Scientist: The target is a Mov34/MPN/PAD-1 family protein from Candidatus Methanomassiliicoccus intestinalis: MSRKAIWAIDVGLITAFNESAKASTPNEFAAAMREEDGVLTELVFLPGSVGSFTSATVPLHMLPIDFSIAGTVHSHPGYSNQPSNEDLHLFGSFGKVHIITCMPYNLSSWRAYNKDGKEIKLEIVDL

The starting binder is a nanobody: DVQLVESGGGLVQPGGSLRLSCAASESILSIRSRAWYRQGPGEQRELVAVITRFGSAYYADSVKGRFTISRDNAKNMVYLLMSNLRPEDTAVYYCNRLINGPWGQGTQVTVSS

Backbone model:
């Protein structure tokens, strides 16, 4: 079965996770993300994820059986979108792509990482 | 409602070239990223190429280096230039917005000797 690499992210998704992050501060926001055709498209909220999770506590056992789930996004309450050791553990445990957003929660303040914690570049598309 | 009309398909020999066109029937100013998809005999529809509103292009690995997507915003046209065609490129080609658009009739491309 062909597995498409994640190559792009919808600008609407970036806006959505940044608004969720702003609404969750000072708590971290976390969610899963769906993809279609290699494009990250929408948030999938996990039970208890909004306003209450750190990346170290994402309840992976609560993930739906949904093959379109491509990875996770979470927020940092400060100005760094660099992964912590806990983030790197999560990245290695689940998903193909992981996003960290940070203050000021805009189109420039997020980074994407692969399972190994290496930064990857995504094209921004308008859906 | 906006209808996207594909044209330019036909029968071509291996190694040949075709240019597909996609025209909007009415206002499409809300369509930002545009895409070509294809569906071969007995296959699922697959993404072939994307052009963003900023002019960046993305291609499926199977066509990279052989196909070129372009757009003419003044005419609301999107093109797919297909070069060095192979029998496995035989398919109905569809123009659409990237993800979640309505499907038109498509245009048949047949690559055969």
């Amino acid at each position: 079965m062909s597995r498409k690499a994640i190559w792009a992210i919808d600008v609407g998704l970036i806006t959505a996770f940044n608004e969720s992050a702003k609404a969750s501060t000072p708590n971290e926001f976390a969610a899963a993300m769906r993809e279609e055709d290699g494009v990250l498209t929408e948030l999938v909220f996990l039970p208890g994820s909004v306003g209450s999770f750190t990346s170290a506590t994402v309840p992976l056992h609560m993930l739906p059986i949904d093959f379109s789930i491509a990875g996770t996004v979470h927020s940092h309450p400060g100005y760094s979108n660099q992964p912590s050791n806990e983030d790197l553990h999560l990245f290695g445990s689940f998903g193909k792509v992981h996003i960290i957003t940070c203050m000021p929660y805009n189109l420039s303040s997020w980074r994407a990482y692969n399972k190994d914690g290496k930064e990857i570049k995504l094209e921004i598309v308008d859906l | 409602d906006v209808q996207l009309v594909e044209s330019g398909g036909g029968l071509v020999q291996p190694g040949g070239s075709l240019r597909l066109s996609c025209a909007a029937s009415e206002s499409i100013l809300s369509i930002r990223s545009r895409a070509w998809y294809r569906q071969g005999p007995g296959e699922q529809r697959e993404l072939v190429a994307v052009i963003t509103r900023f002019g960046s292009a993305y291609y499926a690995d199977s066509v990279k280096g052989r196909f070129t997507i372009s757009r003419d915003n003044a005419k609301n046209m999107v093109y797919l230039l297909m070069s060095n065609l192979r029998p496995e490129d035989t398919a109905v080609y569809y123009c659409n917005r990237l993800i979640n658009g309505p499907w038109g009739q498509g245009t048949q491309v047949t690559v055969s000797s």

Where does it sit?

Colleague: Against target strand residues Glu36, Val39, Thr41 and Glu123 through Val125, and loop residues Trp7, Asp37, Asp126 and Leu127, a mix of acidic and hydrophobic side chains. Numbering is sequential along each chain, with no antibody scheme. All structures and binding effects here are model predictions, not experimental findings.

Scientist: The first candidate makes I31D and N100R in the binder. Ile31 in CDR1 has no stable contact, and Asn100 in CDR3 grazes target Glu36. Would this disrupt binding?

Colleague: No, predicted binding improves, and both carry forward. Asp31 brushes target Asp126, while Arg100 rests against target Leu127. That packing may help, but neither substitution is isolated.

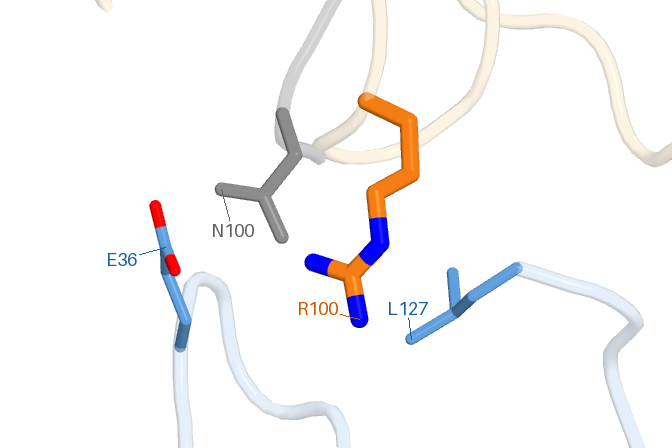
N100R beside target Glu36 and Leu127, with the old side chain gray, the new orange and target residues blue. Dashes in these pictures mark polar contacts in a single prediction; a bond that most other predictions lack is treated as absent in the text.

Scientist: Is R53H favourable? Arg53 in CDR2 lies against target Asp126 and forms a salt bridge with it.

Colleague: It is predicted to be neutral, so arginine stays. His53 keeps the packing and hydrogen-bonds to Asp126, and binder Ser33 gains a backbone bond there. These may offset the lost salt bridge.

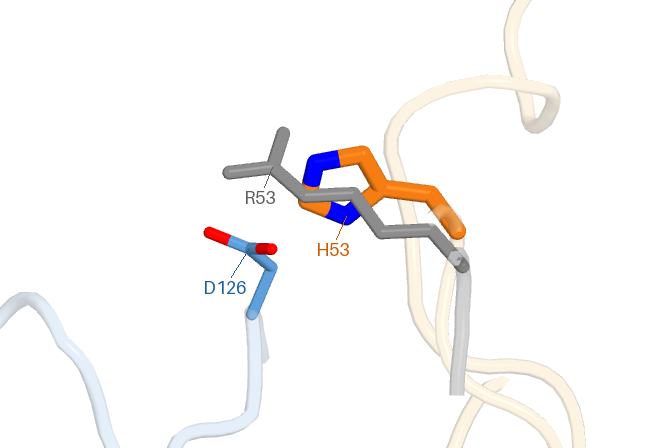
R53H beside target Asp126.

Scientist: Val50 and Tyr58 in CDR2 both contact target Trp7. With V50W and Y58L, is binding tighter or looser than in the best design so far?

Colleague: Far looser, by prediction, with no reliable pose. Tryptophan may crowd Trp7 while leucine removes an aromatic partner, but either could be responsible.

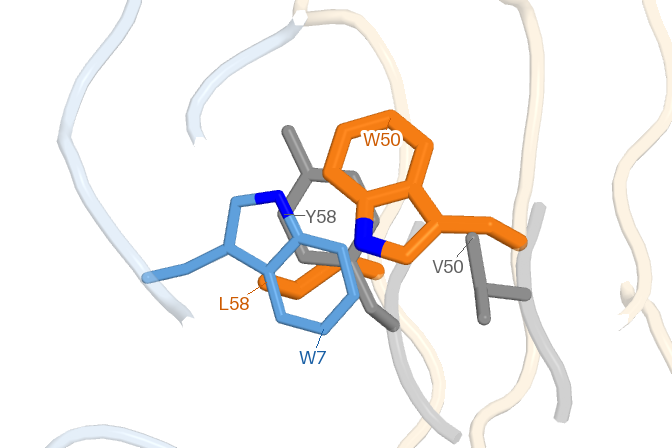
V50W and Y58L beside target Trp7.

Scientist: Would S33L disrupt binding? Ser33 in CDR1 only skims target Val125 and Asp126.

Colleague: Yes, modelled binding suffers severely, and the binder cannot be placed confidently. Serine probably sits too close to the target to leave room for leucine.

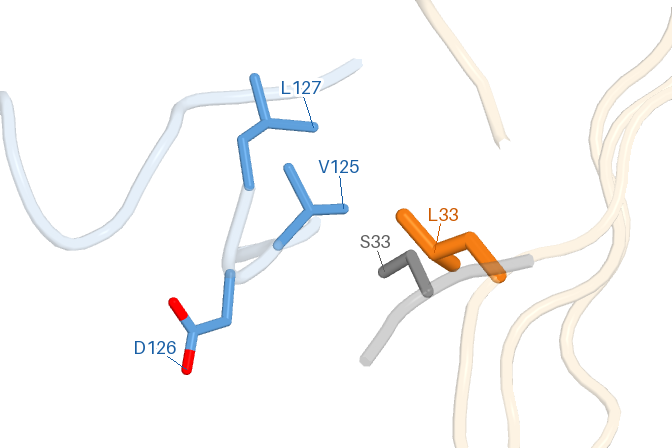
S33L beside target Val125, Asp126 and Leu127.

Scientist: Leu98 in CDR3 nestles among target Trp7, Val125 and Leu127. Is L98Y favourable?

Colleague: No, it is predicted to be strongly unfavourable. No dependable pose emerges, but this hydrophobic cluster plausibly fits leucine better than a longer, rigid ring with a polar tip.

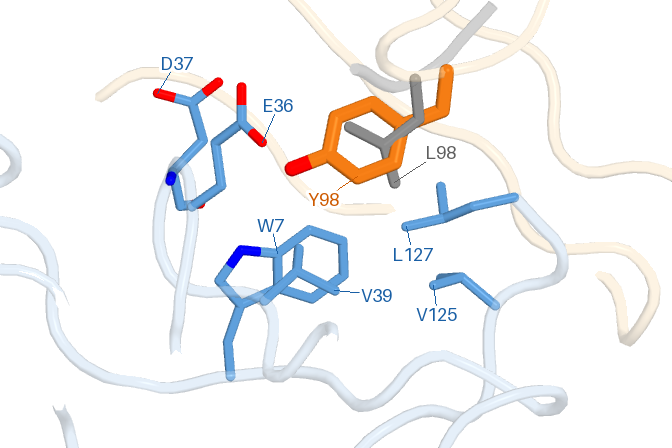
L98Y with target residues including Trp7, Val125 and Leu127.

Scientist: Do S33W and Y58F tighten or loosen binding? Ser33 lightly touches target Val125 and Asp126, and Tyr58 leans on target Trp7.

Colleague: They loosen predicted binding greatly, leaving the pose uncertain. Given the leucine result, I suspect bulk at position 33, though the loss of tyrosine's hydroxyl is not assessed separately.

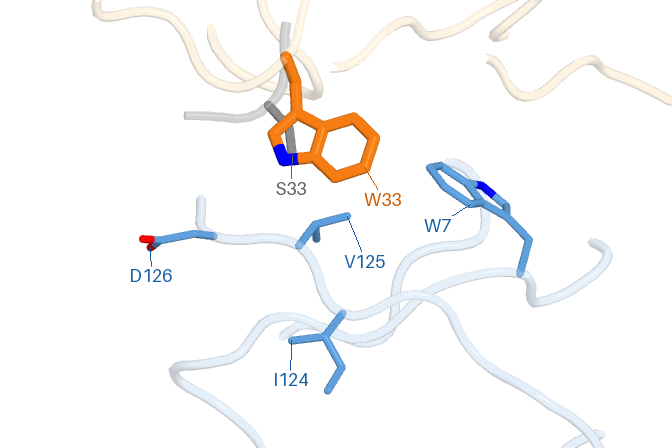
S33W beside target Trp7, Ile124, Val125 and Asp126.

Scientist: Ile99 in CDR3 lies against target Glu36, Val39 and Leu127. Would I99N disrupt binding?

Colleague: Yes, the predicted loss is large. Asn99 touches and hydrogen-bonds to Glu36, and binder Arg100 gains a salt bridge to it. Apparently these cannot replace isoleucine's hydrophobic contact with Val39 and Leu127.

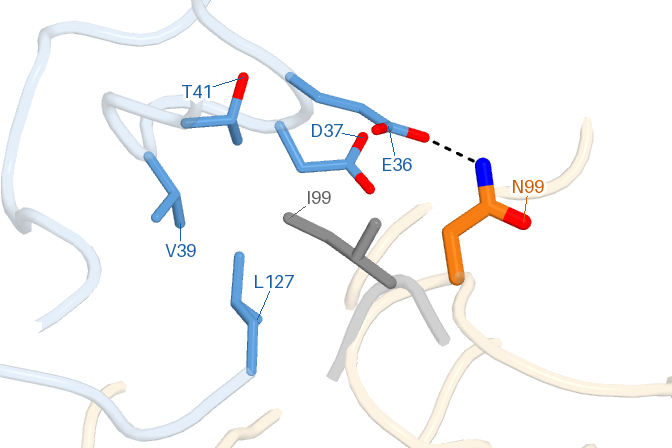
I99N with target residues including Glu36, Val39 and Leu127.

Scientist: Is Y58L favourable alone, replacing the ring against target Trp7?

Colleague: No, it is computed to be unfavourable. Leu58 contacts target Trp7 and Glu123, and binder Ser33 gains a backbone bond to target Asp126. However, framework Tyr37 loses its hydrogen bond to target Asp37, and framework Leu47 its packing there. A ring may seat the binder better.

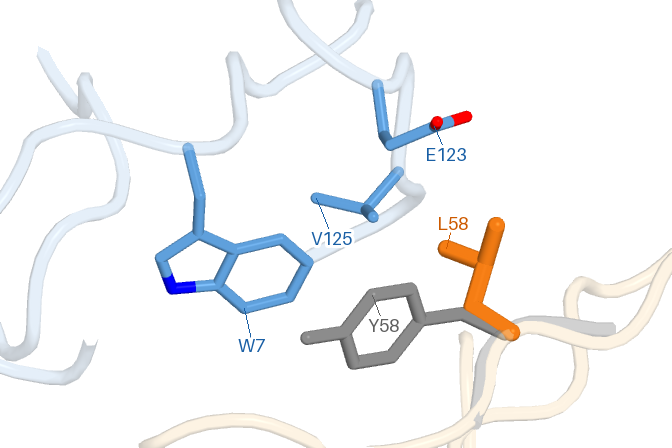
Y58L beside target Trp7, Glu123 and Val125, with the old binder laid onto the new pose.

Scientist: Arg32 in CDR1 just reaches target Asp126. Does R32K bind more tightly or more loosely?

Colleague: More tightly, by prediction, and it joins the best design so far. Lys32 settles against target Asp126 and Leu127 and hydrogen-bonds to the Leu127 backbone, while binder Ser33 gains a backbone-to-backbone bond with Asp126. Lysine's smaller charged group may fit the target's chain end better.

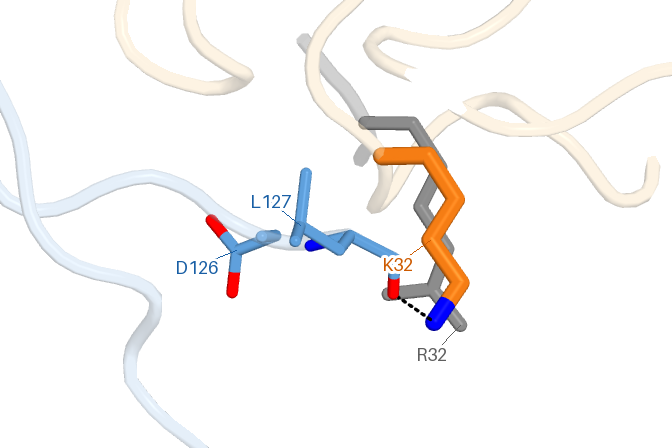
R32K beside target Asp126 and Leu127.

Scientist: Are S56A and R97Y favourable? Ser56 in CDR2 grazes target Glu123, and Arg97 in CDR3 grazes target Leu127.

Colleague: No, predicted binding worsens. Ala56 still brushes Glu123, while Tyr97 has no lasting contact. Losing positive charge near an acidic site could matter, but these faint contacts explain little.

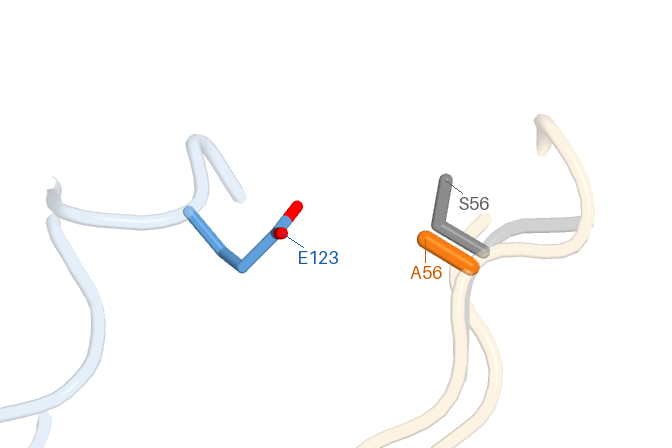
S56A beside target Glu123.

Scientist: Would L98Y with I99F disrupt binding? Leu98 meets target Trp7 and Val125, Ile99 meets target Glu36 and Val39, and both touch target Leu127.

Colleague: Yes, drastically in the model, with no trustworthy pose. Two rings may overfill this patch, but L98Y is damaging alone, so phenylalanine's share is unknown.

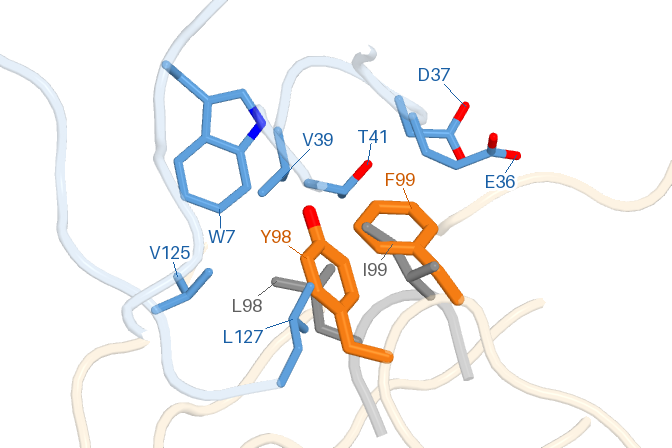
L98Y and I99F with target residues including Trp7, Val39, Val125 and Leu127.

Scientist: Does Y58W, enlarging the ring against target Trp7, tighten or loosen binding?

Colleague: Neither; it is expected to bind about as well, so tyrosine stays. Trp58 keeps the Trp7 contact, and binder Thr52 now meets target Glu123. Either ring seems to supply a suitable flat surface.

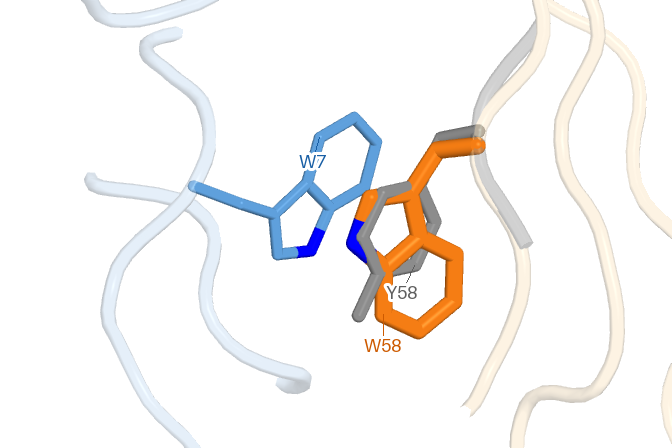
Y58W beside target Trp7.

Scientist: Would S56Y disrupt binding, given serine's marginal contact with target Glu123?

Colleague: No, predicted binding looks undisturbed, though serine stays. Tyr56 lies against target Trp7 and Glu123, but binder Arg53 loses its salt bridge to target Asp126. Gain and loss may cancel.

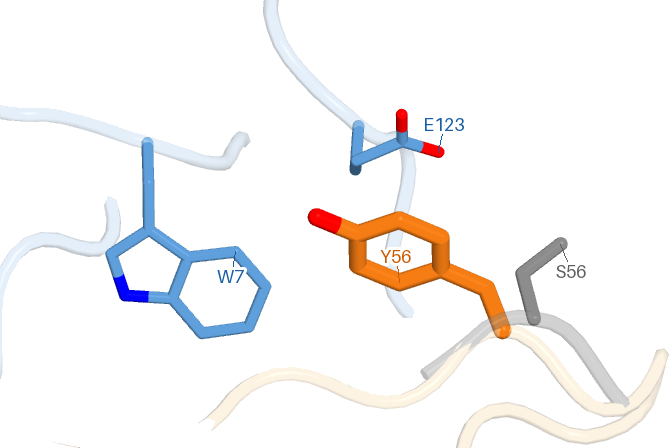
S56Y beside target Trp7 and Glu123.

Scientist: Are S56A, Y58H and L98Y favourable together? Ser56 skims target Glu123, Tyr58 contacts target Trp7, and Leu98 contacts target Trp7, Val125 and Leu127.

Colleague: No, the prediction is much worse and the placement unresolved. L98Y could account for that by itself, so this says little about the other two.

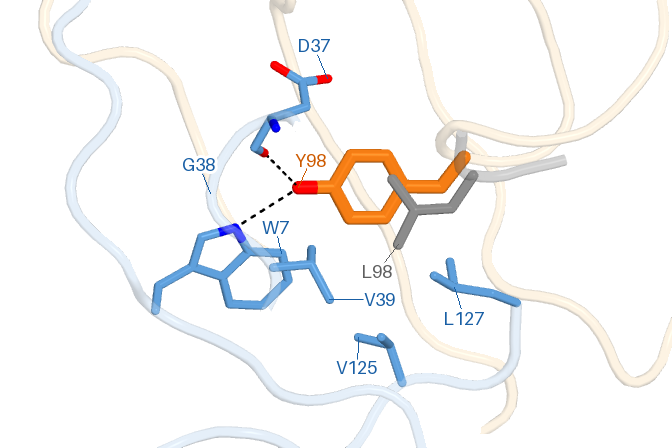
L98Y with target residues including Trp7, Val39, Val125 and Leu127.

Scientist: Do L29Y, S30R and Y58W tighten or loosen binding? Leu29 and Ser30 in CDR1 have no stable contacts, and Tyr58 rests on target Trp7.

Colleague: They tighten predicted binding, and all three carry forward. Trp58 still meets Trp7, while Tyr29 and Arg30 make no consistent contact. Since Y58W alone is neutral, the CDR1 pair or the combination presumably matters, but the contacts do not show how.

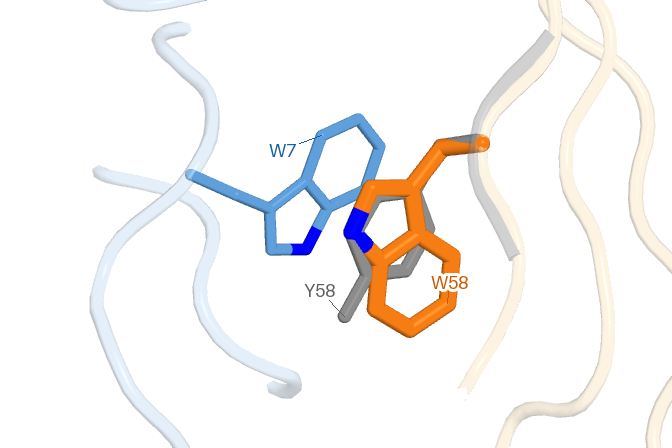
Y58W beside target Trp7.

Scientist: Would D31K, S33Y and L98Y disrupt binding? Asp31 brushes target Asp126, Ser33 hydrogen-bonds to that residue's backbone, and Leu98 sits among target Trp7, Val125 and Leu127.

Colleague: Yes, modelled binding falls sharply, with no credible pose. Both tyrosines occupy positions that seem intolerant of bulk, which obscures any effect of the charge reversal.

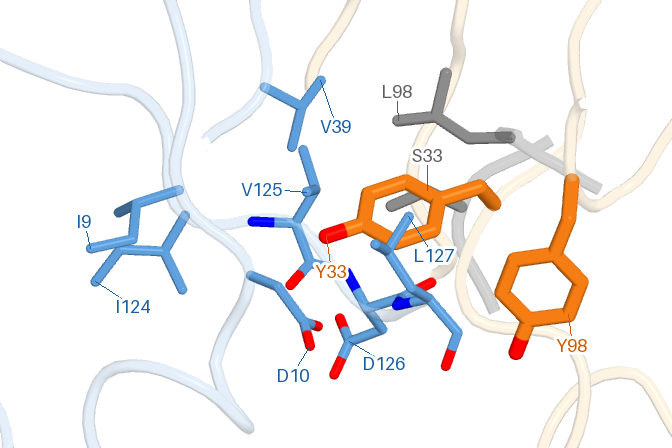
L98Y and S33Y laid onto the earlier design's pose, with target residues including Val125, Asp126 and Leu127.

Scientist: Are S33M and R53N favourable? Ser33 bonds to the backbone of target Asp126, and Arg53 presses against that aspartate in a salt bridge.

Colleague: No, they are predicted to be highly unfavourable. Neither new residue holds a contact, and binder Lys32 loses its grip on target Asp126 and Leu127, although binder Tyr37 gains packing against target Asp37. The pair seems to release the target's tail.

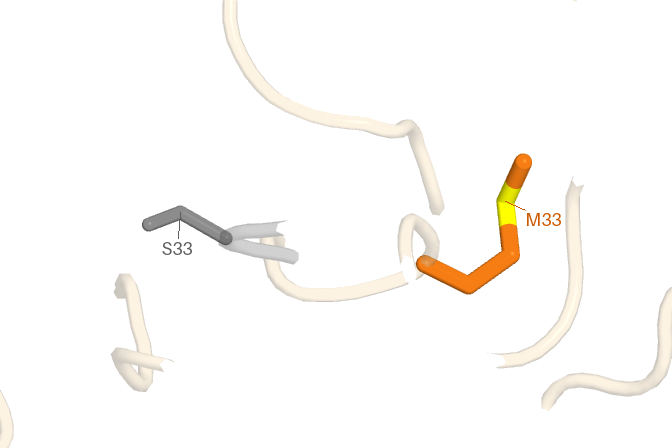
S33M with the old binder laid onto the new pose and no target residue near enough to draw.

Scientist: Does I99Y bind more tightly or more loosely? Ile99 contacts target Glu36, Val39 and Leu127.

Colleague: Far more loosely, by prediction, and without a convincing pose. Taken with asparagine, this suggests the position needs a compact, nonpolar side chain.

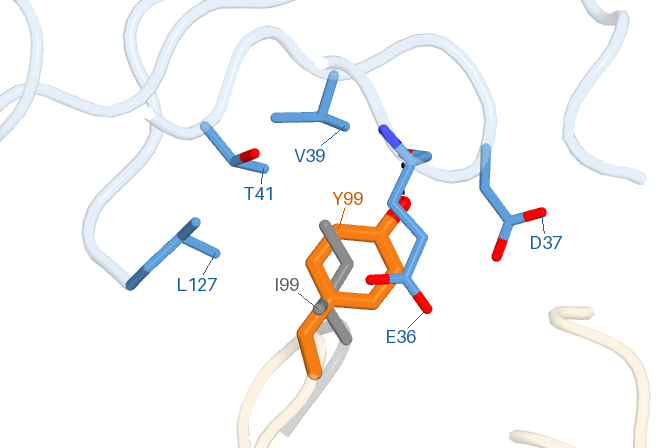
I99Y with target residues including Glu36, Val39 and Leu127.

Scientist: Which design is best overall?

Colleague: The one carrying L29Y, S30R, I31D, R32K, Y58W and N100R. It is predicted to bind far better than the start, with a confidently modelled interface: DVQLVESGGGLVQPGGSLRLSCAASESIYRDKSRAWYRQGPGEQRELVAVITRFGSAWYADSVKGRFTISRDNAKNMVYLLMSNLRPEDTAVYYCNRLIRGPWGQGTQVTVSS

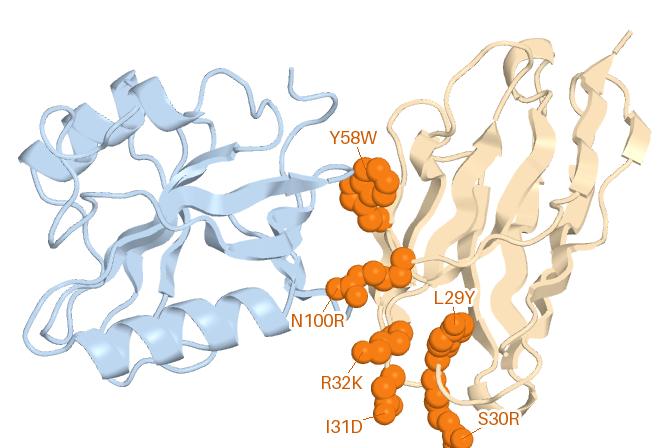
The final complex, with the target pale blue, the binder pale orange and side chains that differ from the start as orange spheres.

Scientist: What does this target want from a binder?

Colleague: The predictions favour aliphatic Leu98 and Ile99 against the patch formed by target Trp7, Val39, Val125 and Leu127. Target Trp7 also suits a tyrosine or tryptophan at binder position 58, alongside Val50.

At target Asp126 and Leu127, they favour the binder's small Ser33, which bonds backbone to backbone, with lysine at 32 and arginine or histidine at 53. Framework Tyr37 and Leu47 hold target Asp37, binder Thr52 meets target Glu123, and binder Arg100 adds packing against target Leu127.

They argue against bulk at binder position 33, tyrosine at 98 or 99, leucine at 58, and trading Ile99's hydrophobic contacts for polar ones.